Minibinder designs against a CENP-V/GFA domain-containing protein

The target was a CENP-V/GFA domain-containing protein from Actinomycetota, possibly a single domain of it.

Target sequence: MSATDASDDIRATGGCLCGAVRYAVRGPLREVVVCHCGRCRRTHGDAAGYANCAAADLELLEDDGLRWFAQEGRERGFCRTCGASLFWRVAAGATLSIAAGTIDAPTGLRTVAHIFLDSRGDYESTPVEGEHFGAGLPDGWAAPVSRGVG

Starting binder sequence: SFVREQLRELLQQFAEQMEKAAKSPAAMQRVFNNYLYQFYKLRRQNKKYARENGEDPDAFADLFDDVLEQMYQIYAAFLP

Folding the sequences together gives this model.
């Protein structure tokens, strides 16, 4: 119980602004990809960075505030109390995207790509970090994965 | 109270483990994440107990917030 092997270690914790949604992630996290598409901009008020994990690796520690908005076979998890947008998934999918800004520091993550840059807000400057894609991730893109700091 | 003692013990153990992990960012992150997990599990257990006994589930919210702040302060104290 007190001694954990690498597979049982907590990779990250996180939550909304008010504490009504909290989570833990046990497995590795895909590094941050920033999405500039219109849906992300309307959901978050700007482009948003997402990490990703296996759905089975996420444990909800507090879910009193958790609500899901369903649209076109996708679901966005948000806190009904404070409005924080935390999760995105294909309904019943094997993976879950996590808004990087809801992950407690230190995250051990970095931004590795920007997608849908052709759809970015007209107020946005050119991003500095990571690979730049005008639309979605290209076929065969090797997703970098982080197991922690260091 | 029982919850105060549990949080005091958690904070003491966290400080001890963080001191042992100092100078290794990977070890520090592992300790921090594992103790944050324990902290939030304890908070959920406290709320559940309160609800089951007809008590205010947020009665100890300020105490939990104070302990969380202290955990971040301890972590920050060992950063290079």
């Amino acid at each position: 119980m007190s001694a954990t092997d690498a597979s049982d270690d907590i990779r990250a914790t996180g939550g909304c602004l008010c504490g009504a949604v909290r989570y833990a992630v046990r497995g590795p996290l895909r590094e941050v990809v920033v999405c500039h598409c219109g849906r992300c901009r309307r959901t978050h008020g700007d482009a948003a960075g997402y990490a990703n994990c296996a759905a089975a690796d996420l444990e909800l520690l507090e879910d009193d505030g958790l609500r899901w908005f369903a649209q076109e076979g996708r679901e966005r998890g948000f806190c009904r109390t404070c409005g924080a947008s935390l999760f995105w998934r294909v309904a019943a999918g094997a993976t879950l995207s996590i808004a990087a800004g809801t992950i407690d520091a230190p995250t051990g993550l970095r931004t590795v790509a920007h997608i849908f840059l052709d759809s970015r807000g007209d107020y946005e400057s050119t991003p500095v970090e990571g690979e730049h894609f005008g639309a979605g991730l290209p076929d065969g893109w090797a997703a970098p994965v982080s197991r922690g700091v260091g | 109270s029982f919850v105060r003692e549990q949080l005091r013990e958690l904070l003491q153990q966290f400080a001890e483990q963080m001191e042992k992990a100092a100078k290794s960012p990977a070890a520090m992150q592992r300790v921090f994440n594992n103790y944050l997990y324990q902290f939030y599990k304890l908070r959920r257990q406290n709320k559940k107990y309160a609800r089951e006994n007809g008590e205010d589930p947020d009665a100890f919210a300020d105490l939990f917030d104070d302990v969380l702040e202290q955990m971040y302060q301890i972590y920050a104290a060992f950063l290079p």

All structures and binding effects described here were computed rather than measured.

Design 1 made two replacements in the starting binder, K23G and F32K. In this variant, the interaction with the target was predicted to be strengthened. Loop position 23 had no lasting contact with either residue. On helix 2, F32 had rested against the target's P106, whereas K32 formed a hydrogen bond to the backbone of target A105. Elsewhere, binder R43 lost its hydrogen bond to the target's G19 backbone, and binder Y75 eased off P106. A long, flexible amine may suit the exposed backbone of this target loop better than an aromatic ring, although the two replacements were not tested apart. This design became the reference, the best so far and the basis for subsequent replacements.

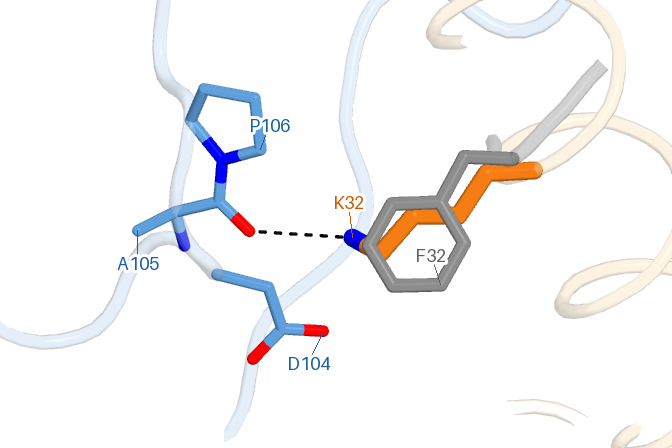
F32K beside target D104, A105 and P106, with the old side chain in gray, the new one in orange and target residues in blue. Throughout, dashed lines are the polar contacts of just the one model drawn; the discussion ignores those that don't recur across predictions.

Design 2 combined N33M and N34F on helix 2. What the pair did, basically, was reduce predicted binding by a large margin. N33 had lain against target I10 and hydrogen-bonded to the backbone of I10 and R11, while N34 had bonded to target D9 and the I10 backbone. M33 instead leaned on target A12, and F34 lay among the target's M1, S2, A3, A6 and S7. Binder Q29 also lost its bond to the target's V149 backbone. An asparagine amide can both donate and accept hydrogen bonds, and the new nonpolar contacts apparently could not replace that pairing. Neither replacement was kept.

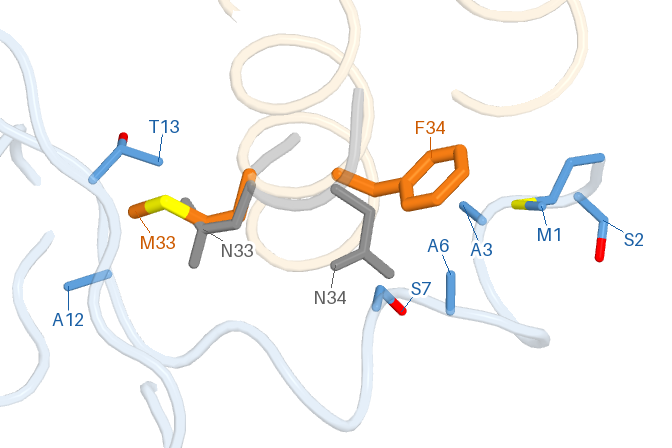
N33M and N34F with target M1, S2, A3, A6, S7, A12 and T13.

Design 3 carried Y72H on helix 3. Its predicted engagement with the target remained steady. Y72 had only grazed target D104, and H72 made no persistent contact, so there was probably little to lose at this fringe position. The reference kept Y72.

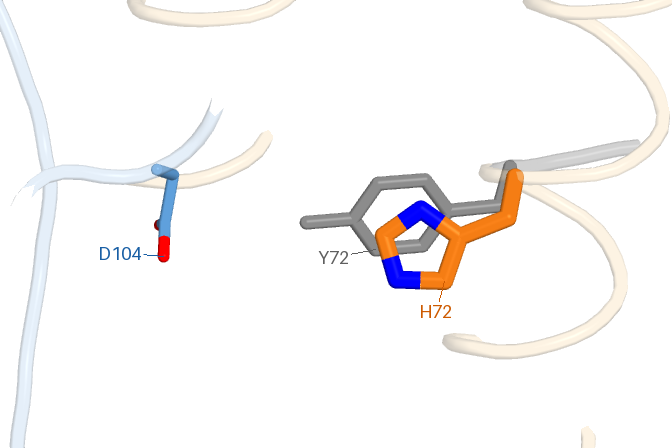
Y72H near target D104.

Design 4 brought in Q38E on helix 2. It did not appreciably change predicted binding. Q38 had brushed target M1, and E38 settled against it, while binder R44 gained a hydrogen bond to the target's L60 backbone. Chain ends are often mobile, which may explain why closer contact with M1 counted for little. The replacement was not carried forward.

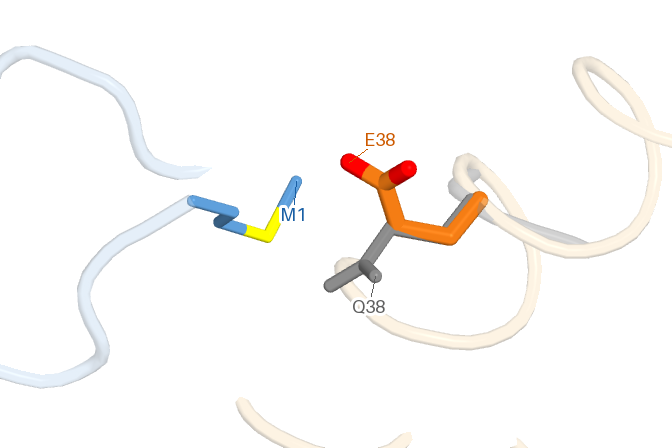
Q38E near target M1.

Design 5 paired K32T with Y35W, both on helix 2. In this variant, the modelled interaction was weakened. T32 sat against target P106 and lacked the bond that K32 had made to the A105 backbone. W35 lost the faint contact of Y35 with target M1. Binder Y40 came away from target L61, although binder Q29, L36 and R44 each gained a contact. With phenylalanine and threonine both touching P106 and both appearing in poorer designs than lysine, reaching the A105 backbone looked more useful than covering the proline. The bulky W35 may also have contributed, and the reference stood.

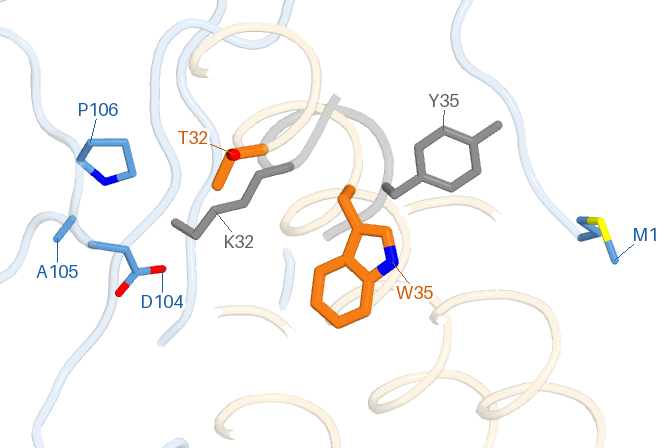
K32T and Y35W with target M1, D104, A105 and P106.

Design 6 combined N33Q with Y75E on helix 3. The effect was a large reduction in predicted binding. Q33 rested on target A12 and made neither of the backbone bonds of N33. Binder N34 also gave up target D9 and I10 and bonded to the S7 backbone instead, and binder Q29 lost its bond to the target's P106 backbone. Y75 had been only just in touch with P106, and E75 had no stable contact. Glutamine keeps the amide but is one carbon longer, suggesting that the target's strand edge needed the amide at a particular distance, though Y75E could have shared the blame. Both were dropped.

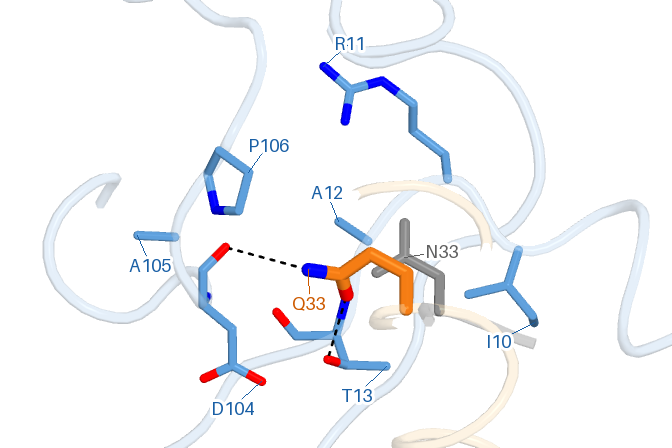
N33Q with target I10, R11, A12 and T13 and the D104 to P106 loop.

Design 7 carried P25F and N33I on helix 2. Its predicted engagement with the target faded. F25 reached target P106, where P25 had only skimmed target V149. I33 preserved the contact with target I10, but its side chain could not form hydrogen bonds. Binder N34 again lost its bonds to D9 and I10, and binder Q29 lost its bond to V149. The pattern suggested that N33 helped hold its neighbor in register and that nonpolar contact with I10 was not enough, although the effect of F25 was not isolated. The reference was unchanged.

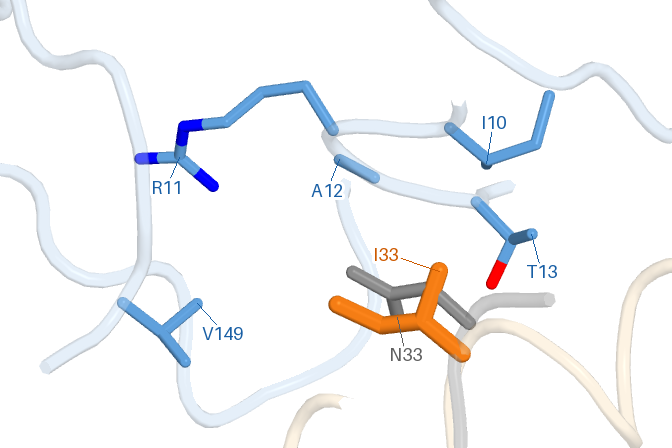
N33I with target I10, R11, A12, T13 and V149.

Design 8 introduced K47R further along helix 2. It made no real difference to predicted binding. K47 had formed a salt bridge with target E62, and R47 bridged both E62 and D64. Either positive side chain seemed to suit this acidic patch, and the extra bridge may have added little because water competes for exposed charges. K47 was retained.

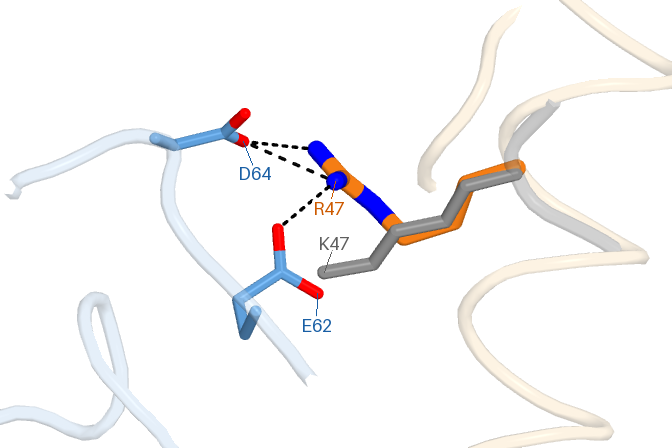
K47R with target E62 and D64.

Design 9 combined P25A and L36T. In this variant, the computed interaction was strengthened. A25, like the proline, made only glancing contact with target V149. T36 fitted against target T13, which L36 had hardly reached. Binder R43 regained its bond to the target's G19 backbone, and binder R44 bonded to the target's L61 backbone. The shorter, branched side chain may have let the helix sit more snugly on the strand, but P25A could also have helped by altering the start of the helix. Both replacements entered the new reference.

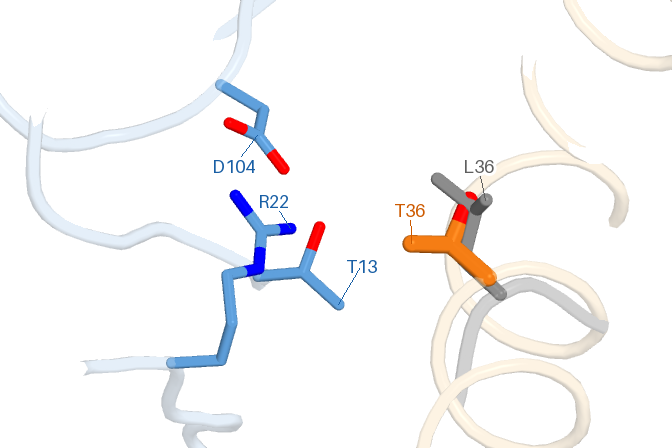
L36T with target T13, R22 and D104.

Design 10 made the single replacement Q29A on helix 2. What it did was boost predicted binding. Q29 had hydrogen-bonded to the backbone of target P106 and V149 and touched G148 and V149. A29 kept only the contact with V149, and binder R43 lost its G19 bond again. The contacts did not explain the gain. Alanine favors helices and has no flexible side chain to immobilize, which may have outweighed bonds to a possibly mobile target tail. This design became the reference.

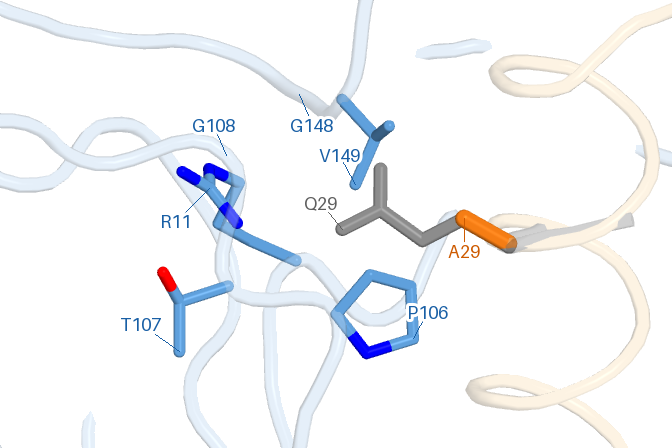
Q29A with target R11, P106, T107, G108, G148 and V149.

Design 11 carried E19Q on helix 1 and L42M on helix 2. Its modelled engagement with the target held steady. Neither position had a lasting target contact before or after these conservative replacements, and they were not kept.

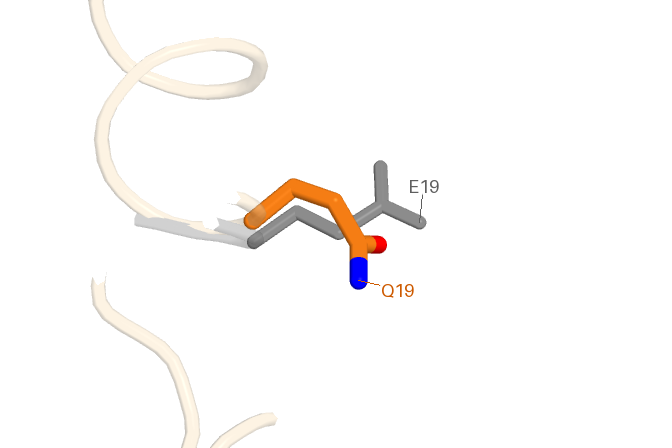
E19Q, with no target residue close enough to be drawn.

Design 12 joined E52Q on helix 2 with D66S on helix 3. The pair did not noticeably change predicted binding. Both positions stayed off the interface, and removing two negative charges there brought no evident benefit. The reference stayed as it was.

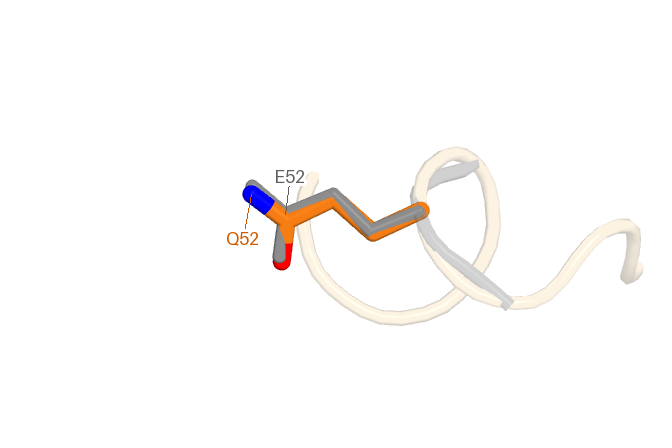
E52Q, with no target residue within drawing range.

Design 13 combined E9Q on helix 1 and A50N on helix 2. In this variant, the predicted interaction was preserved. Neither position engaged the target in either form. Binder R51 lost its salt bridge to target D64, which suggested that this outlying bridge was dispensable. The replacements were set aside.

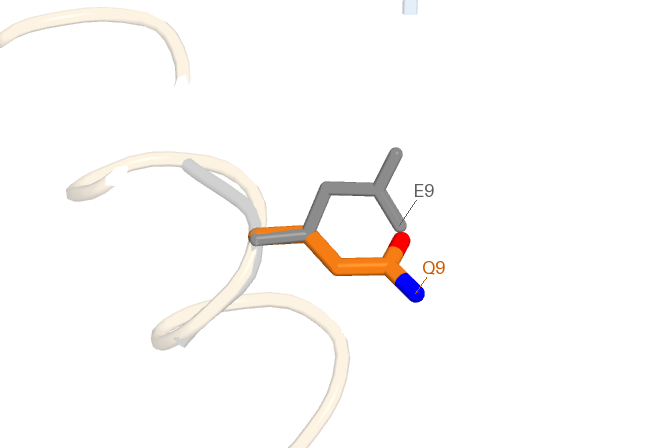
E9Q, with no target residue nearby to show.

Design 14 carried T36I. It left computed binding essentially as it was. I36 sat against target T13 just as T36 had, while binder R43 lost the salt bridge to target E62 that it made in the reference. The threonine hydroxyl therefore seemed unnecessary. Both residues branch at the first side-chain carbon, unlike leucine, so shape may have mattered more than polarity. T36 stayed.

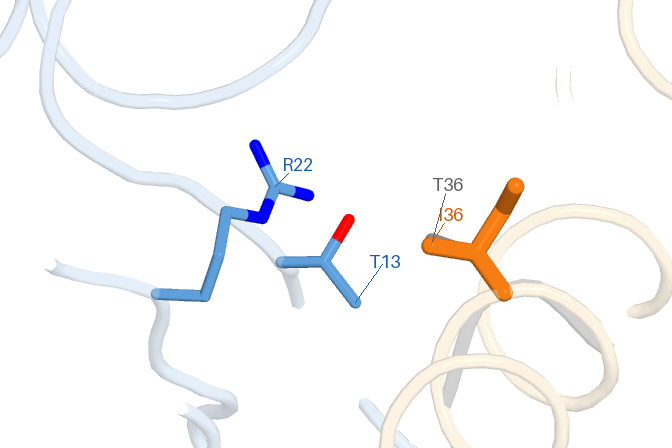
T36I with target T13 and R22.

Design 15 paired Q45A on helix 2 with L79Q in the binder's terminal loop. Its predicted engagement remained about the same. Neither the old nor the new side chains held any contact with the target, and the reference was retained.

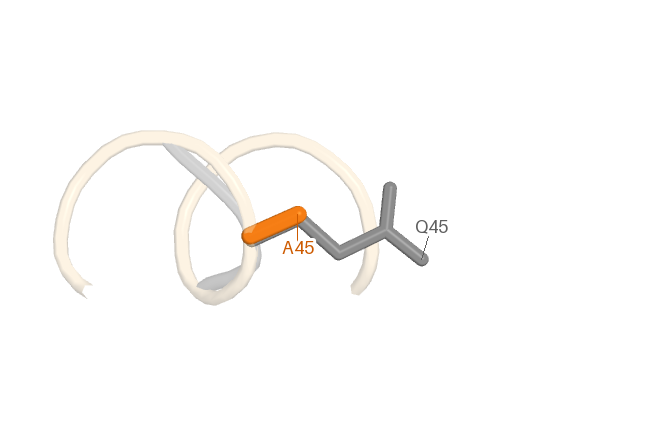
Q45A, with no target residue close enough to appear.

Design 16 introduced Q17E on helix 1. It had no clear effect on predicted binding. The marginal contact of Q17 with target A3 disappeared, as did the bridge between binder R43 and target E62, so neither appeared essential. The replacement was not adopted.

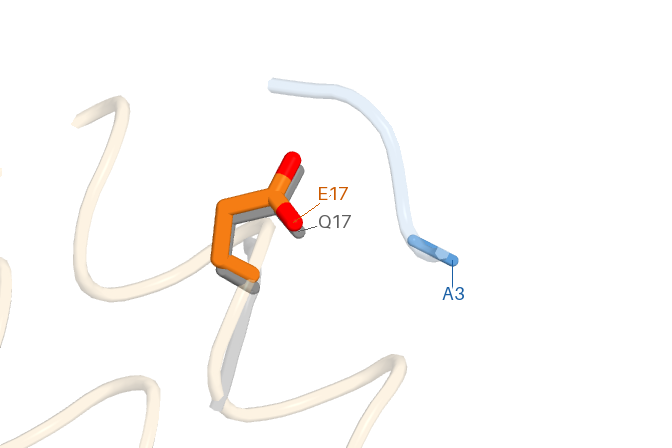
Q17E near target A3.

Design 17 combined R43H and R44D on helix 2. In this variant, the interaction was predicted to be weakened. R43 had bridged to target E62, which H43 scarcely touched. R44 had lain along target L61, bonded to its backbone and formed a salt bridge with target D63, whereas D44 kept only a faint contact with L61. Binder K41 also left L61, and the bridge to target D64 passed from binder R51 to K47. Shortening both side chains and placing a negative charge beside an acidic loop plausibly caused the decline. Since the R43 bridge had been lost before without an evident penalty, R44D was the likelier cause, though it was not tested alone. Neither replacement was kept.

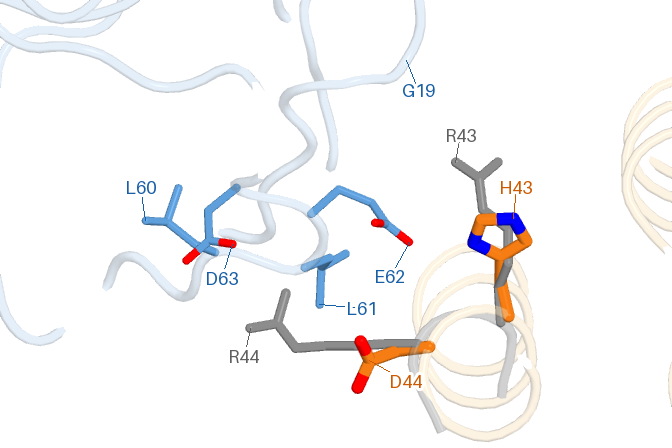
R43H and R44D with target G19, L60, L61, E62 and D63.

The best design overall was design 10, carrying K23G, P25A, Q29A, F32K and L36T. It was predicted to bind far better than the starting binder, and its interface was modelled with confidence.

Final binder sequence: SFVREQLRELLQQFAEQMEKAAGSAAAMARVKNNYTYQFYKLRRQNKKYARENGEDPDAFADLFDDVLEQMYQIYAAFLP

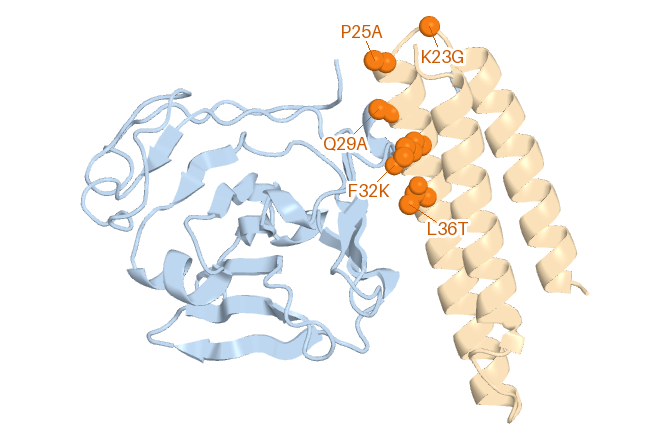
The whole final complex, with the target in pale blue, the binder in pale orange and side chains that differ from the start as orange spheres.

The predictions favored an interface carried by binder helix 2. Its clearest preference was for asparagines at 33 and 34, bonding to the target's I10 and R11 backbone and to D9, with binder R30 also pairing with D9. Around them, the favored choices were a small alanine at 29 against target V149, lysine at 32 reaching the target's A105 backbone, and threonine or isoleucine at 36 against target T13. Binder Y37 covered target I10, A24, E59 and L61 and bonded to R26 and E59, while binder Y40 lay on target R22 and L61, though neither tyrosine was varied. Further along, long positive side chains at 41, 43, 44, 47 and 51 faced the target's E59, E62, D63 and D64, with R44 probably mattering more than R43 or R51.

The predictions argued against longer or nonpolar substitutes for N33, against trading the asparagine pair for hydrophobic contact, and against short or acidic side chains facing the acidic loop. Added contact with the target's N-terminus, an extra exposed salt bridge, and most replacements away from the interface offered no predicted gain.